The target is an exonuclease from Pseudomonadota, or possibly one domain of it.

Target sequence: MTRILALDFETASHARDSACALGLALIEDGRIVAEDAFLIRPPEPEFVFTHIHGLCWNDVAGSPLFDQAWPRLEPWLHEVDWLAAHNAPFDRGVLDACCRTYRLASVDTPFLCTVQVARQVWGIYPTKLPLVCRALDIPLRHHDAASDASACARILVRALESGWCPPTR

Starting minibinder: QRSDEDRLKDIMDRIDYIQDDIWYAIRESGGDEEELLAKLLSQDGNGVAGNIYYAREDLSELLDDIKQQ

A model of the two together, with the target as the first chain:
């Protein structure tokens, strides 16, 4: 059975390794079976997106660095066939940069992109997360890592229910 | 290690998303220039400006890697 881990990063700045929050939602057997979310202390205190996601340095200064948070994230990656995110190149870039900065092993698991899935299955254009969620009647508190990750997972669950399948490996 | 084709596909997907983001901002602004600007400035790193920056970086790196072959 296919195991898909939906994830969503919030970033402090344009630096790719500036992750400051991570949301997770695990799909197993076409159902969401687990969710988590936590704050991350980015390597630099610069925040330029507080007006978007509501997080500032003071919210995360006491949180673990990415490598210190890794033991909480790594178990989720075991035996997962696909990662997933909305505009997956963005979150892949963040994940790769964080792993590189902290000298962690790269994550080779391929990503599904919920932008591409929503276009393929329902023809939704434009494909912004709030618009997709509105079209599919999925609750969303956008720019909240937990809510955004859960929404990506729900998009995939709906796609699986409609007969969509991930690419073969 | 990701193939050149996979890396290029990611860049193309990011460009398609940039186009999507611009179209959404234009539509929601109703043609009002000040409202359009406000919508574009109210984006995080996964917005128009961020994705343009990352697409250019990724393309530059891919081109450099091809030149080293």

Every structure and every effect on binding described here comes from computation, and none from experiment.

What does Q1R + D16N + Y54F do to the starting binder?

Prediction: It binds far worse. Tyr54, on the binder's third helix, makes hydrogen bonds with the target's His14 and Arg16 and rests against Arg16 and Phe90. Phenylalanine, lacking the hydroxyl, keeps only the packing on Arg16. The other two positions have little target contact before or after, so Tyr54 is the likeliest source of the loss, though it is not tested alone here.

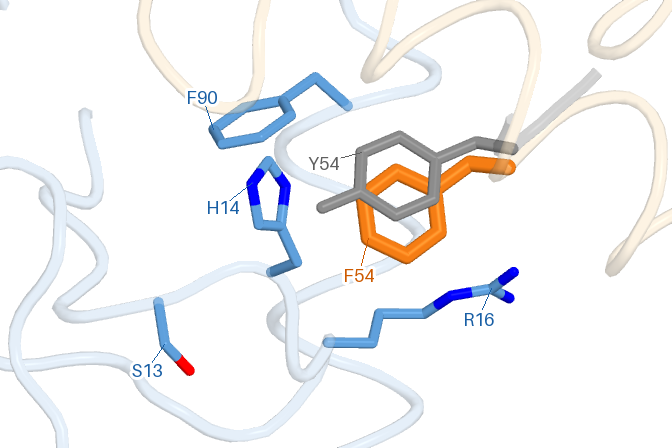
Y54F near the target's His14, Arg16 and Phe90, with the old side chain gray, the new one orange and target residues blue. Throughout, dashed lines are the polar contacts of just the one model drawn; a bond that most other predictions lack is treated as absent in the text.

How does D20T + L41S + D58E compare with the start?

Prediction: The calculation strongly disfavors it and finds no reliable bound arrangement. In the starting binder, Asp20 on the first helix forms a salt bridge with the target's Arg119 and hydrogen bonds with Thr127, while Asp58 pairs with the target's Arg16. Threonine cannot supply Asp20's charge. Serine at the mostly non-contacting position 41 could also weaken the binder's second helix, so the cause stays open.

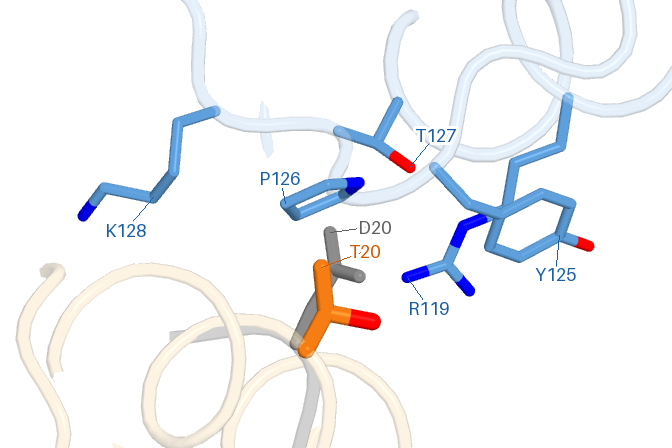
D20T laid onto the earlier design's pose, beside the target's Arg119, Pro126 and Thr127.

What happens with R2M + L41F?

Prediction: This design underperforms badly in silico. Near the binder's N-terminus, methionine keeps Arg2's packing against the target's Arg92 while removing a pairing of like charges. Phe41, like the leucine before it, only grazes the target's His51. These contacts do not account for so large a drop.

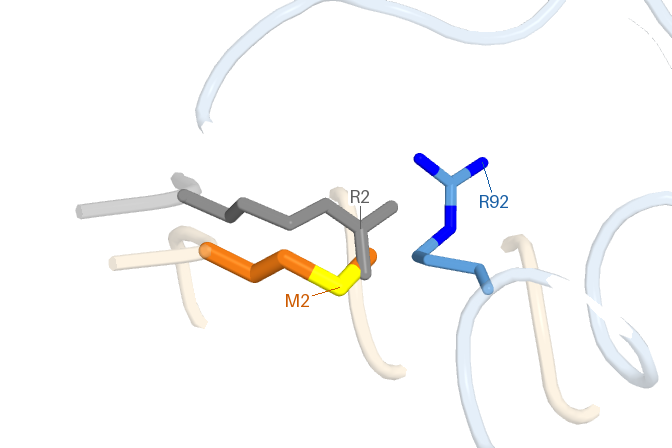
R2M next to the target's Arg92.

And if the pair is R2M + Q43D?

Prediction: Binding is worse than at the start. Met2 again lies against the target's Arg92. In the loop before the binder's third helix, Gln43 brushes the target's Phe49 and Ile52, whereas aspartate reaches only Phe49. The binder's Asn51 also loses its hydrogen bond to the target's Asn87, which may contribute.

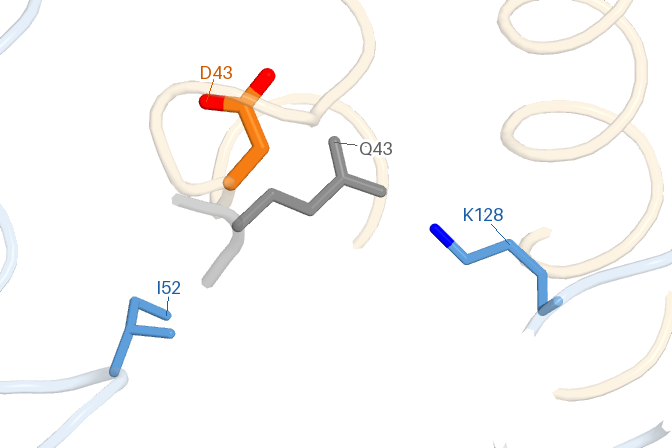
Q43D with the target's Ile52 and Lys128.

How does R27Y + S42E fare?

Prediction: It is strongly disfavored. Tyr27, on the first helix, packs against the target's Pro126, and Glu42, in the loop, against Ile52, where the original residues made only glancing contact. The added packing leaves the result unexplained, although a carboxylate may be a poor neighbor for isoleucine.

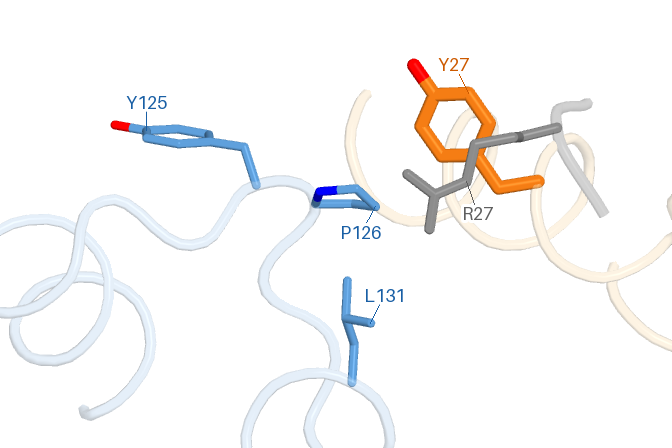
R27Y near the target's Tyr125, Pro126 and Leu131.

What is the effect of R14T + N46Q + E57Q?

Prediction: Binding is about unchanged, and the start remains the running best. Thr14 gives up Arg14's hydrogen bond and packing at the target's Pro89, Gln46 loses Asn46's contacts with Asn87 and Phe90, and Gln57 drops a salt bridge to Arg16. Removing the binder's positive Arg14 from beside the target's Arg16 may compensate, or these contacts may simply be worth little.

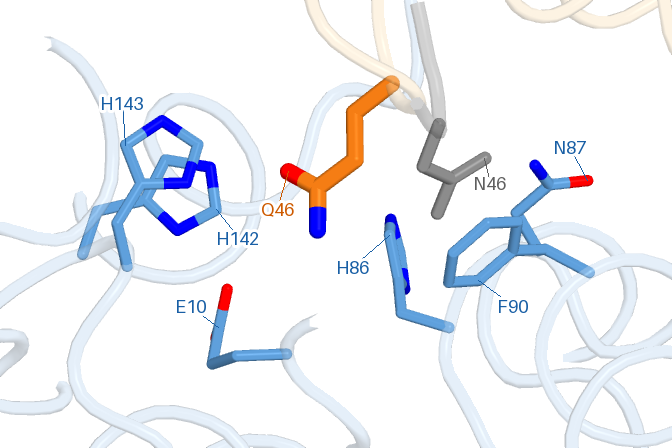
N46Q near the target's His86, Asn87 and Phe90.

What does Q43M do on its own?

Prediction: The binder is expected to bind worse. Methionine touches the target's Phe49 and Ile52 as lightly as glutamine does, so the contacts offer no explanation. One possibility is that this loop position prefers an amide to a greasy side chain that finds little to bury against.

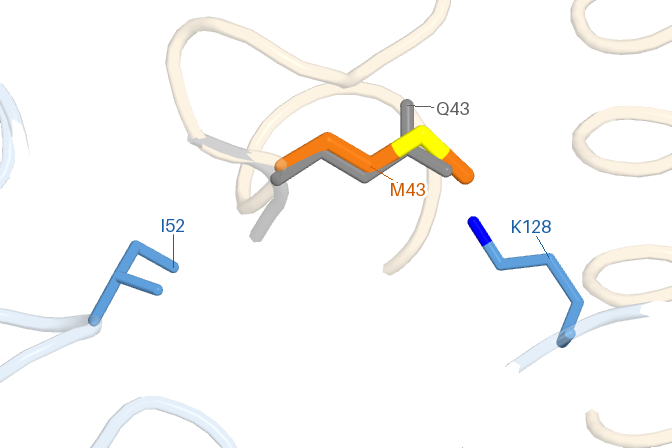
Q43M with the target's Ile52 and Lys128.

Where does D13W + Y17N + R27N leave the binder?

Prediction: It underperforms the start in silico. All three mutations sit on the first helix. Trp13 extends aspartate's contact with the target's Gln116 to Pro89 and Cys113, but Asn17 keeps only Asn87 from Tyr17's partners, losing Val115 and Lys128. Asn27 remains peripheral. The new ring plausibly fails to make up for the one removed.

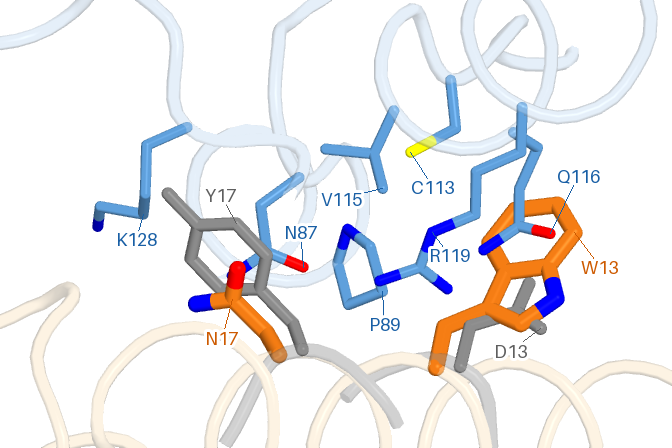
Y17N and D13W among the target's Asn87, Pro89, Cys113, Val115 and Gln116.

How does the loop respond to S42N + Q43Y + N46D?

Prediction: The design binds much worse. Asn42 stays at the margin, Tyr43 packs on the target's His14, and Asp46 gains a salt bridge to Lys128 while keeping the hydrogen bond to Asn87. However, position 46 leaves the target's Phe90, the binder's Asp44 leaves Phe49, and its Glu57 no longer pairs with Arg16. The loop may be trading useful aromatic packing for less valuable contacts.

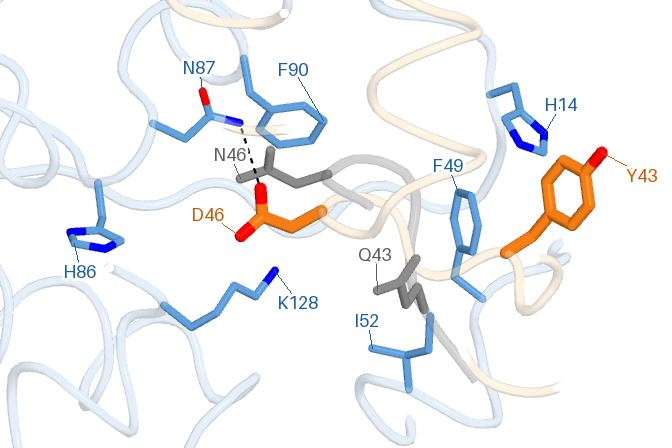
N46D and Q43Y near the target's His14, Asn87, Phe90 and Lys128.

What comes of R14Q + G45D + Y54N?

Prediction: It is heavily disfavored, and no dependable complex emerges. The binder's Arg14 has already been replaced in a design that held level, so suspicion falls more on the other mutations. Asn54 removes the ring that lay on the target's Arg16 and Phe90, and Asp45 adds a charge where glycine sat near Phe49 and Phe90.

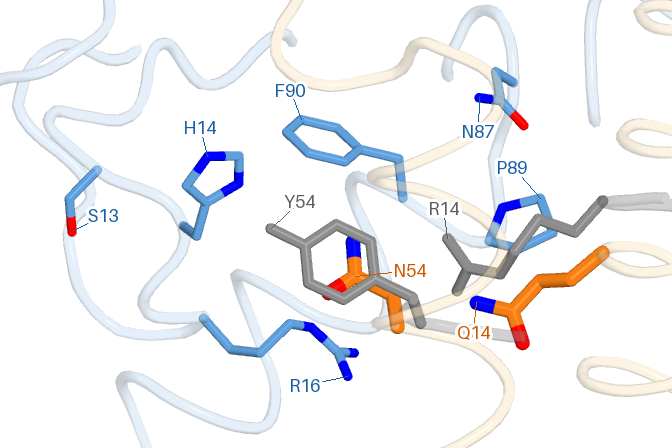
Y54N and R14Q near the target's His14, Arg16, Pro89 and Phe90.

What about G45P alone?

Prediction: This design binds better and becomes the running best. Gly45 scarcely reaches the target's Phe49 and Phe90, while proline packs against both. Its nonpolar ring suits aromatic neighbors, and its restricted backbone may steady the loop. Elsewhere, the binder's Asp16 gains a salt bridge to the target's Arg119, and Tyr17 exchanges Lys128 for Cys113 and Gln116. Those shifts also appear in losing designs, so the proline's own packing is the more convincing explanation.

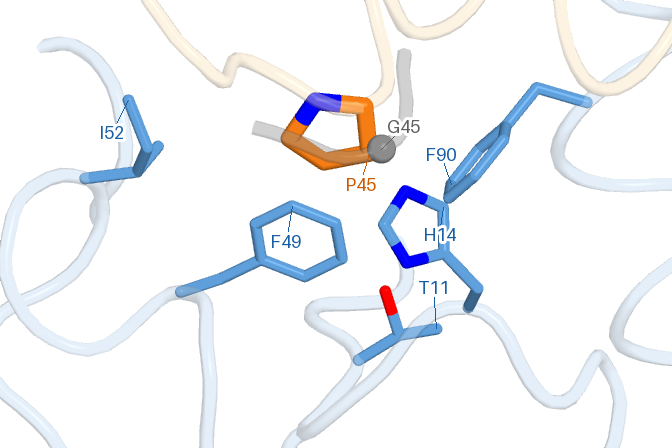
G45P beside the target's Phe49 and Phe90.

With Pro45 carried forward, what does Y24E do?

Prediction: Binding falls far below the running best. On the first helix, Tyr24 lies across the target's Pro126, Lys128 and Leu131. Glutamate keeps Pro126 and Lys128 but loses Leu131, and it forms no salt bridge with the lysine. This patch appears to want a broad ring more than a complementary charge.

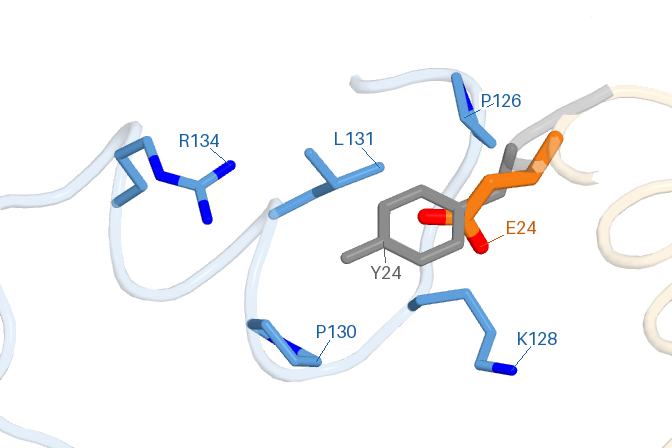
Y24E against the target's Pro126, Lys128 and Leu131.

How does W23E + K67R measure up?

Prediction: The calculation disfavors it. Glu23 retains tryptophan's contact with the target's Pro126 and adds Tyr125, while position 67, late in the third helix, has no lasting contact either way. A charge may sit poorly against those rings. The binder's Asp16 also loses its salt bridge, and its Tyr17 slips off the target's Cys113 and Gln116.

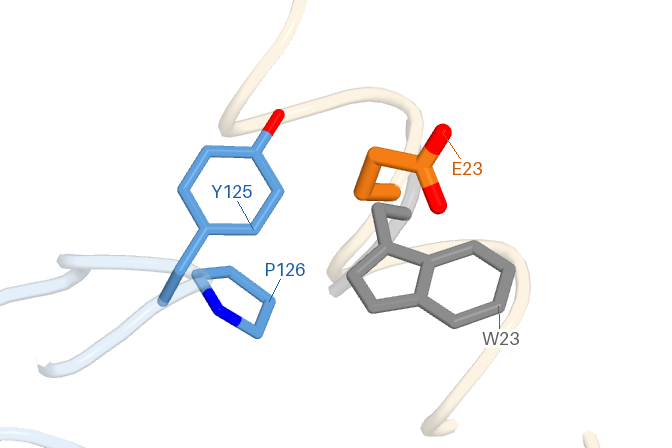
W23E beside the target's Tyr125 and Pro126.

What follows from Q43N + E57K?

Prediction: The pair outperforms the running best in silico, and both mutations are kept. Asn43 preserves the backbone hydrogen bond that Gln43 now makes to the target's His51, and the shorter amide adds packing on Phe49. Glu57 by this stage hardly contacts the target's Arg16, whereas lysine packs against it despite the like charge, perhaps through its hydrocarbon stem. Either mutation could be responsible.

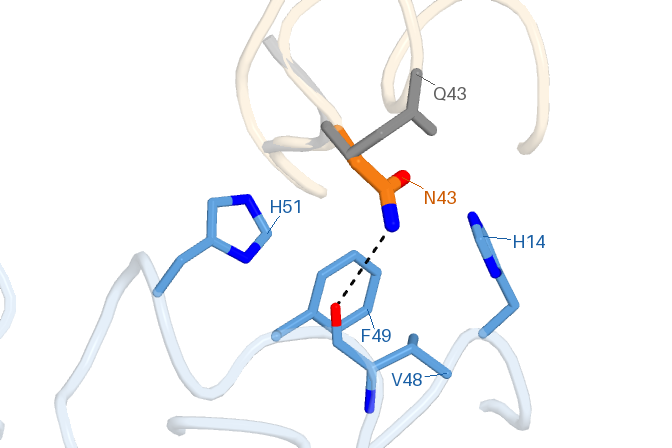
Q43N near the target's Val48, Phe49 and His51.

What happens when Y17Q is the only mutation?

Prediction: The design binds far worse, with no trustworthy placement on the target. In the running best, Tyr17 packs on the target's Asn87, Cys113 and Val115 and hydrogen bonds to Gln116. Glutamine can make hydrogen bonds but lacks the flat ring, which probably matters for filling this site. The milder loss with Asn17 earlier may reflect help from the accompanying Trp13.

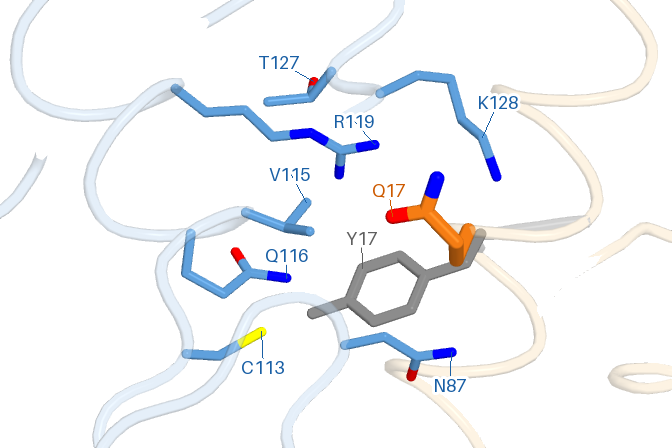
Y17Q laid onto the earlier design's pose, among the target's Asn87, Cys113, Val115 and Gln116.

And Y54G by itself?

Prediction: It underperforms by a wide margin. Tyr54 hydrogen bonds to the backbone of the target's His14 and packs on His14, Arg16 and Phe90. Glycine keeps none of this and may also loosen the helix. Together with the phenylalanine and asparagine designs, this suggests that both ring and hydroxyl count, though only glycine is tested alone.

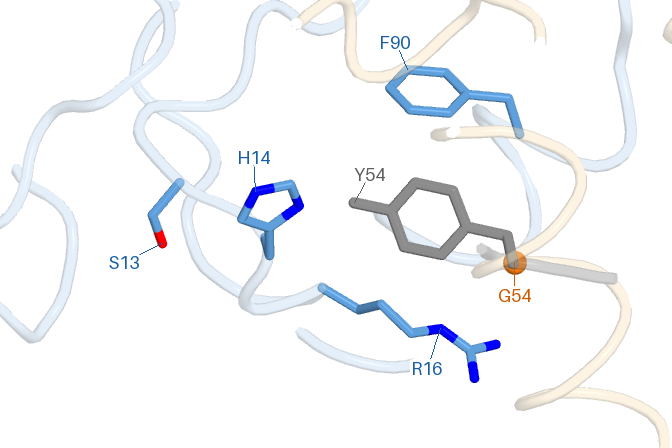
Y54G near the target's His14, Arg16 and Phe90.

What does R2Q + E28D bring?

Prediction: Binding is worse than for the running best. Gln2 still packs on the target's Arg92, without the like charge. At the end of the first helix, the shorter Asp28 loses Glu28's faint contact with Leu131 and Arg134, and the binder's Trp23 comes away from Pro126. Reduced reach may matter, but the two mutations cannot be separated.

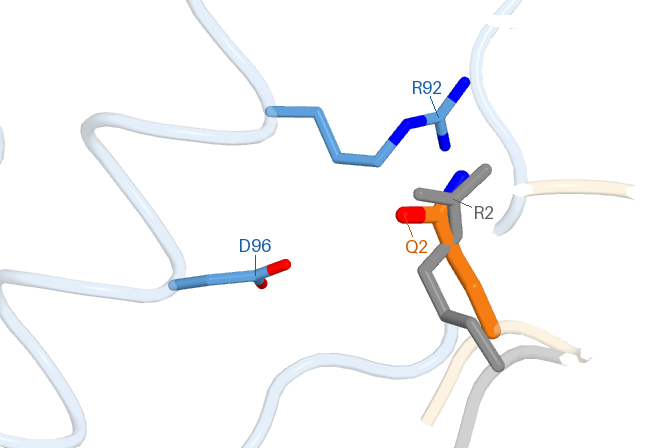
R2Q near the target's Arg92 and Asp96.

How does K9Q + W23A + N46Q compare with the running best?

Prediction: The calculation favors it, and all three mutations are kept. Position 9 has no lasting target contact with either residue. Ala23 packs on the target's Tyr125 as well as Pro126, and the binder's Asp20 also reaches Tyr125, so removing tryptophan may let the helix settle closer. Gln46 keeps asparagine's hydrogen bonds to Asn87 and Lys128 and its packing on Phe90, unlike in the earlier design that lacked Pro45. No single mutation can be credited.

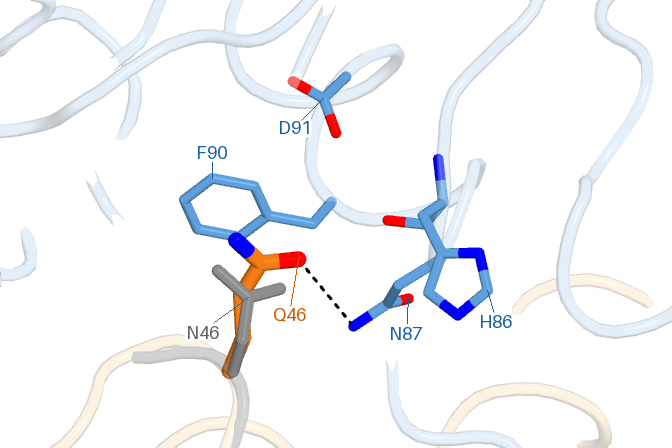
N46Q with the target's His86, Asn87 and Phe90.

That design is the overall best. It carries K9Q + W23A + Q43N + G45P + N46Q + E57K, has a confidently modelled interface, and is predicted to bind far better than the start.

Final sequence: QRSDEDRLQDIMDRIDYIQDDIAYAIRESGGDEEELLAKLLSNDPQGVAGNIYYARKDLSELLDDIKQQ

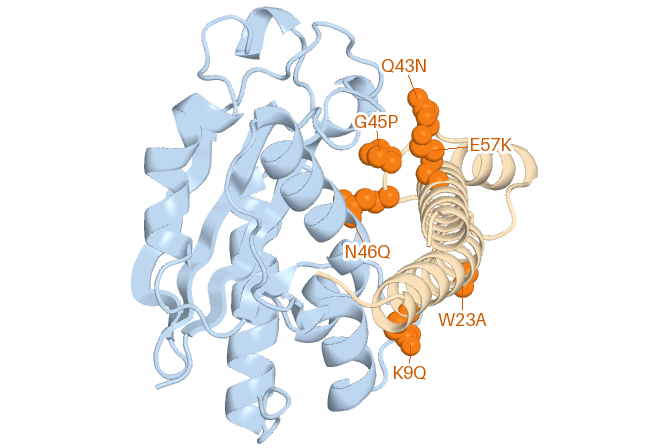
The final complex, with the target pale blue, the binder pale orange and the side chains that differ from the start as orange spheres.

For this target, the predictions favor three tyrosines on the binder: Tyr17 against the target's Asn87, Cys113, Val115 and Gln116, Tyr24 across Pro126, Lys128 and Leu131, and Tyr54 at His14, Arg16 and Phe90. They also favor proline at binder position 45, against the target's Phe49 and Phe90. Each of these is supported by a single mutation.

Less directly, they favor amides at binder positions 43 and 46, a small nonpolar residue at 23, and perhaps lysine at 57. The best model also pairs binder acids with the target's basic residues: Asp10 with Arg92, Asp16 and Asp20 with Arg119, Asp21 with Lys128, Glu28 with Arg134, and Asp58 and Glu61 with Arg16. None of these is tested alone.

The calculations argue against replacing the tyrosines with smaller or charged residues and against methionine at 43. Designs that put new acids near the target's nonpolar patches, at binder positions 23, 42, 43, 45 or 46, also lose ground, though always with other mutations present. Easing the like-charge contact at Arg2 never accompanies a predicted gain, so an apparent repulsion or an extra contact is not, by itself, a reliable guide.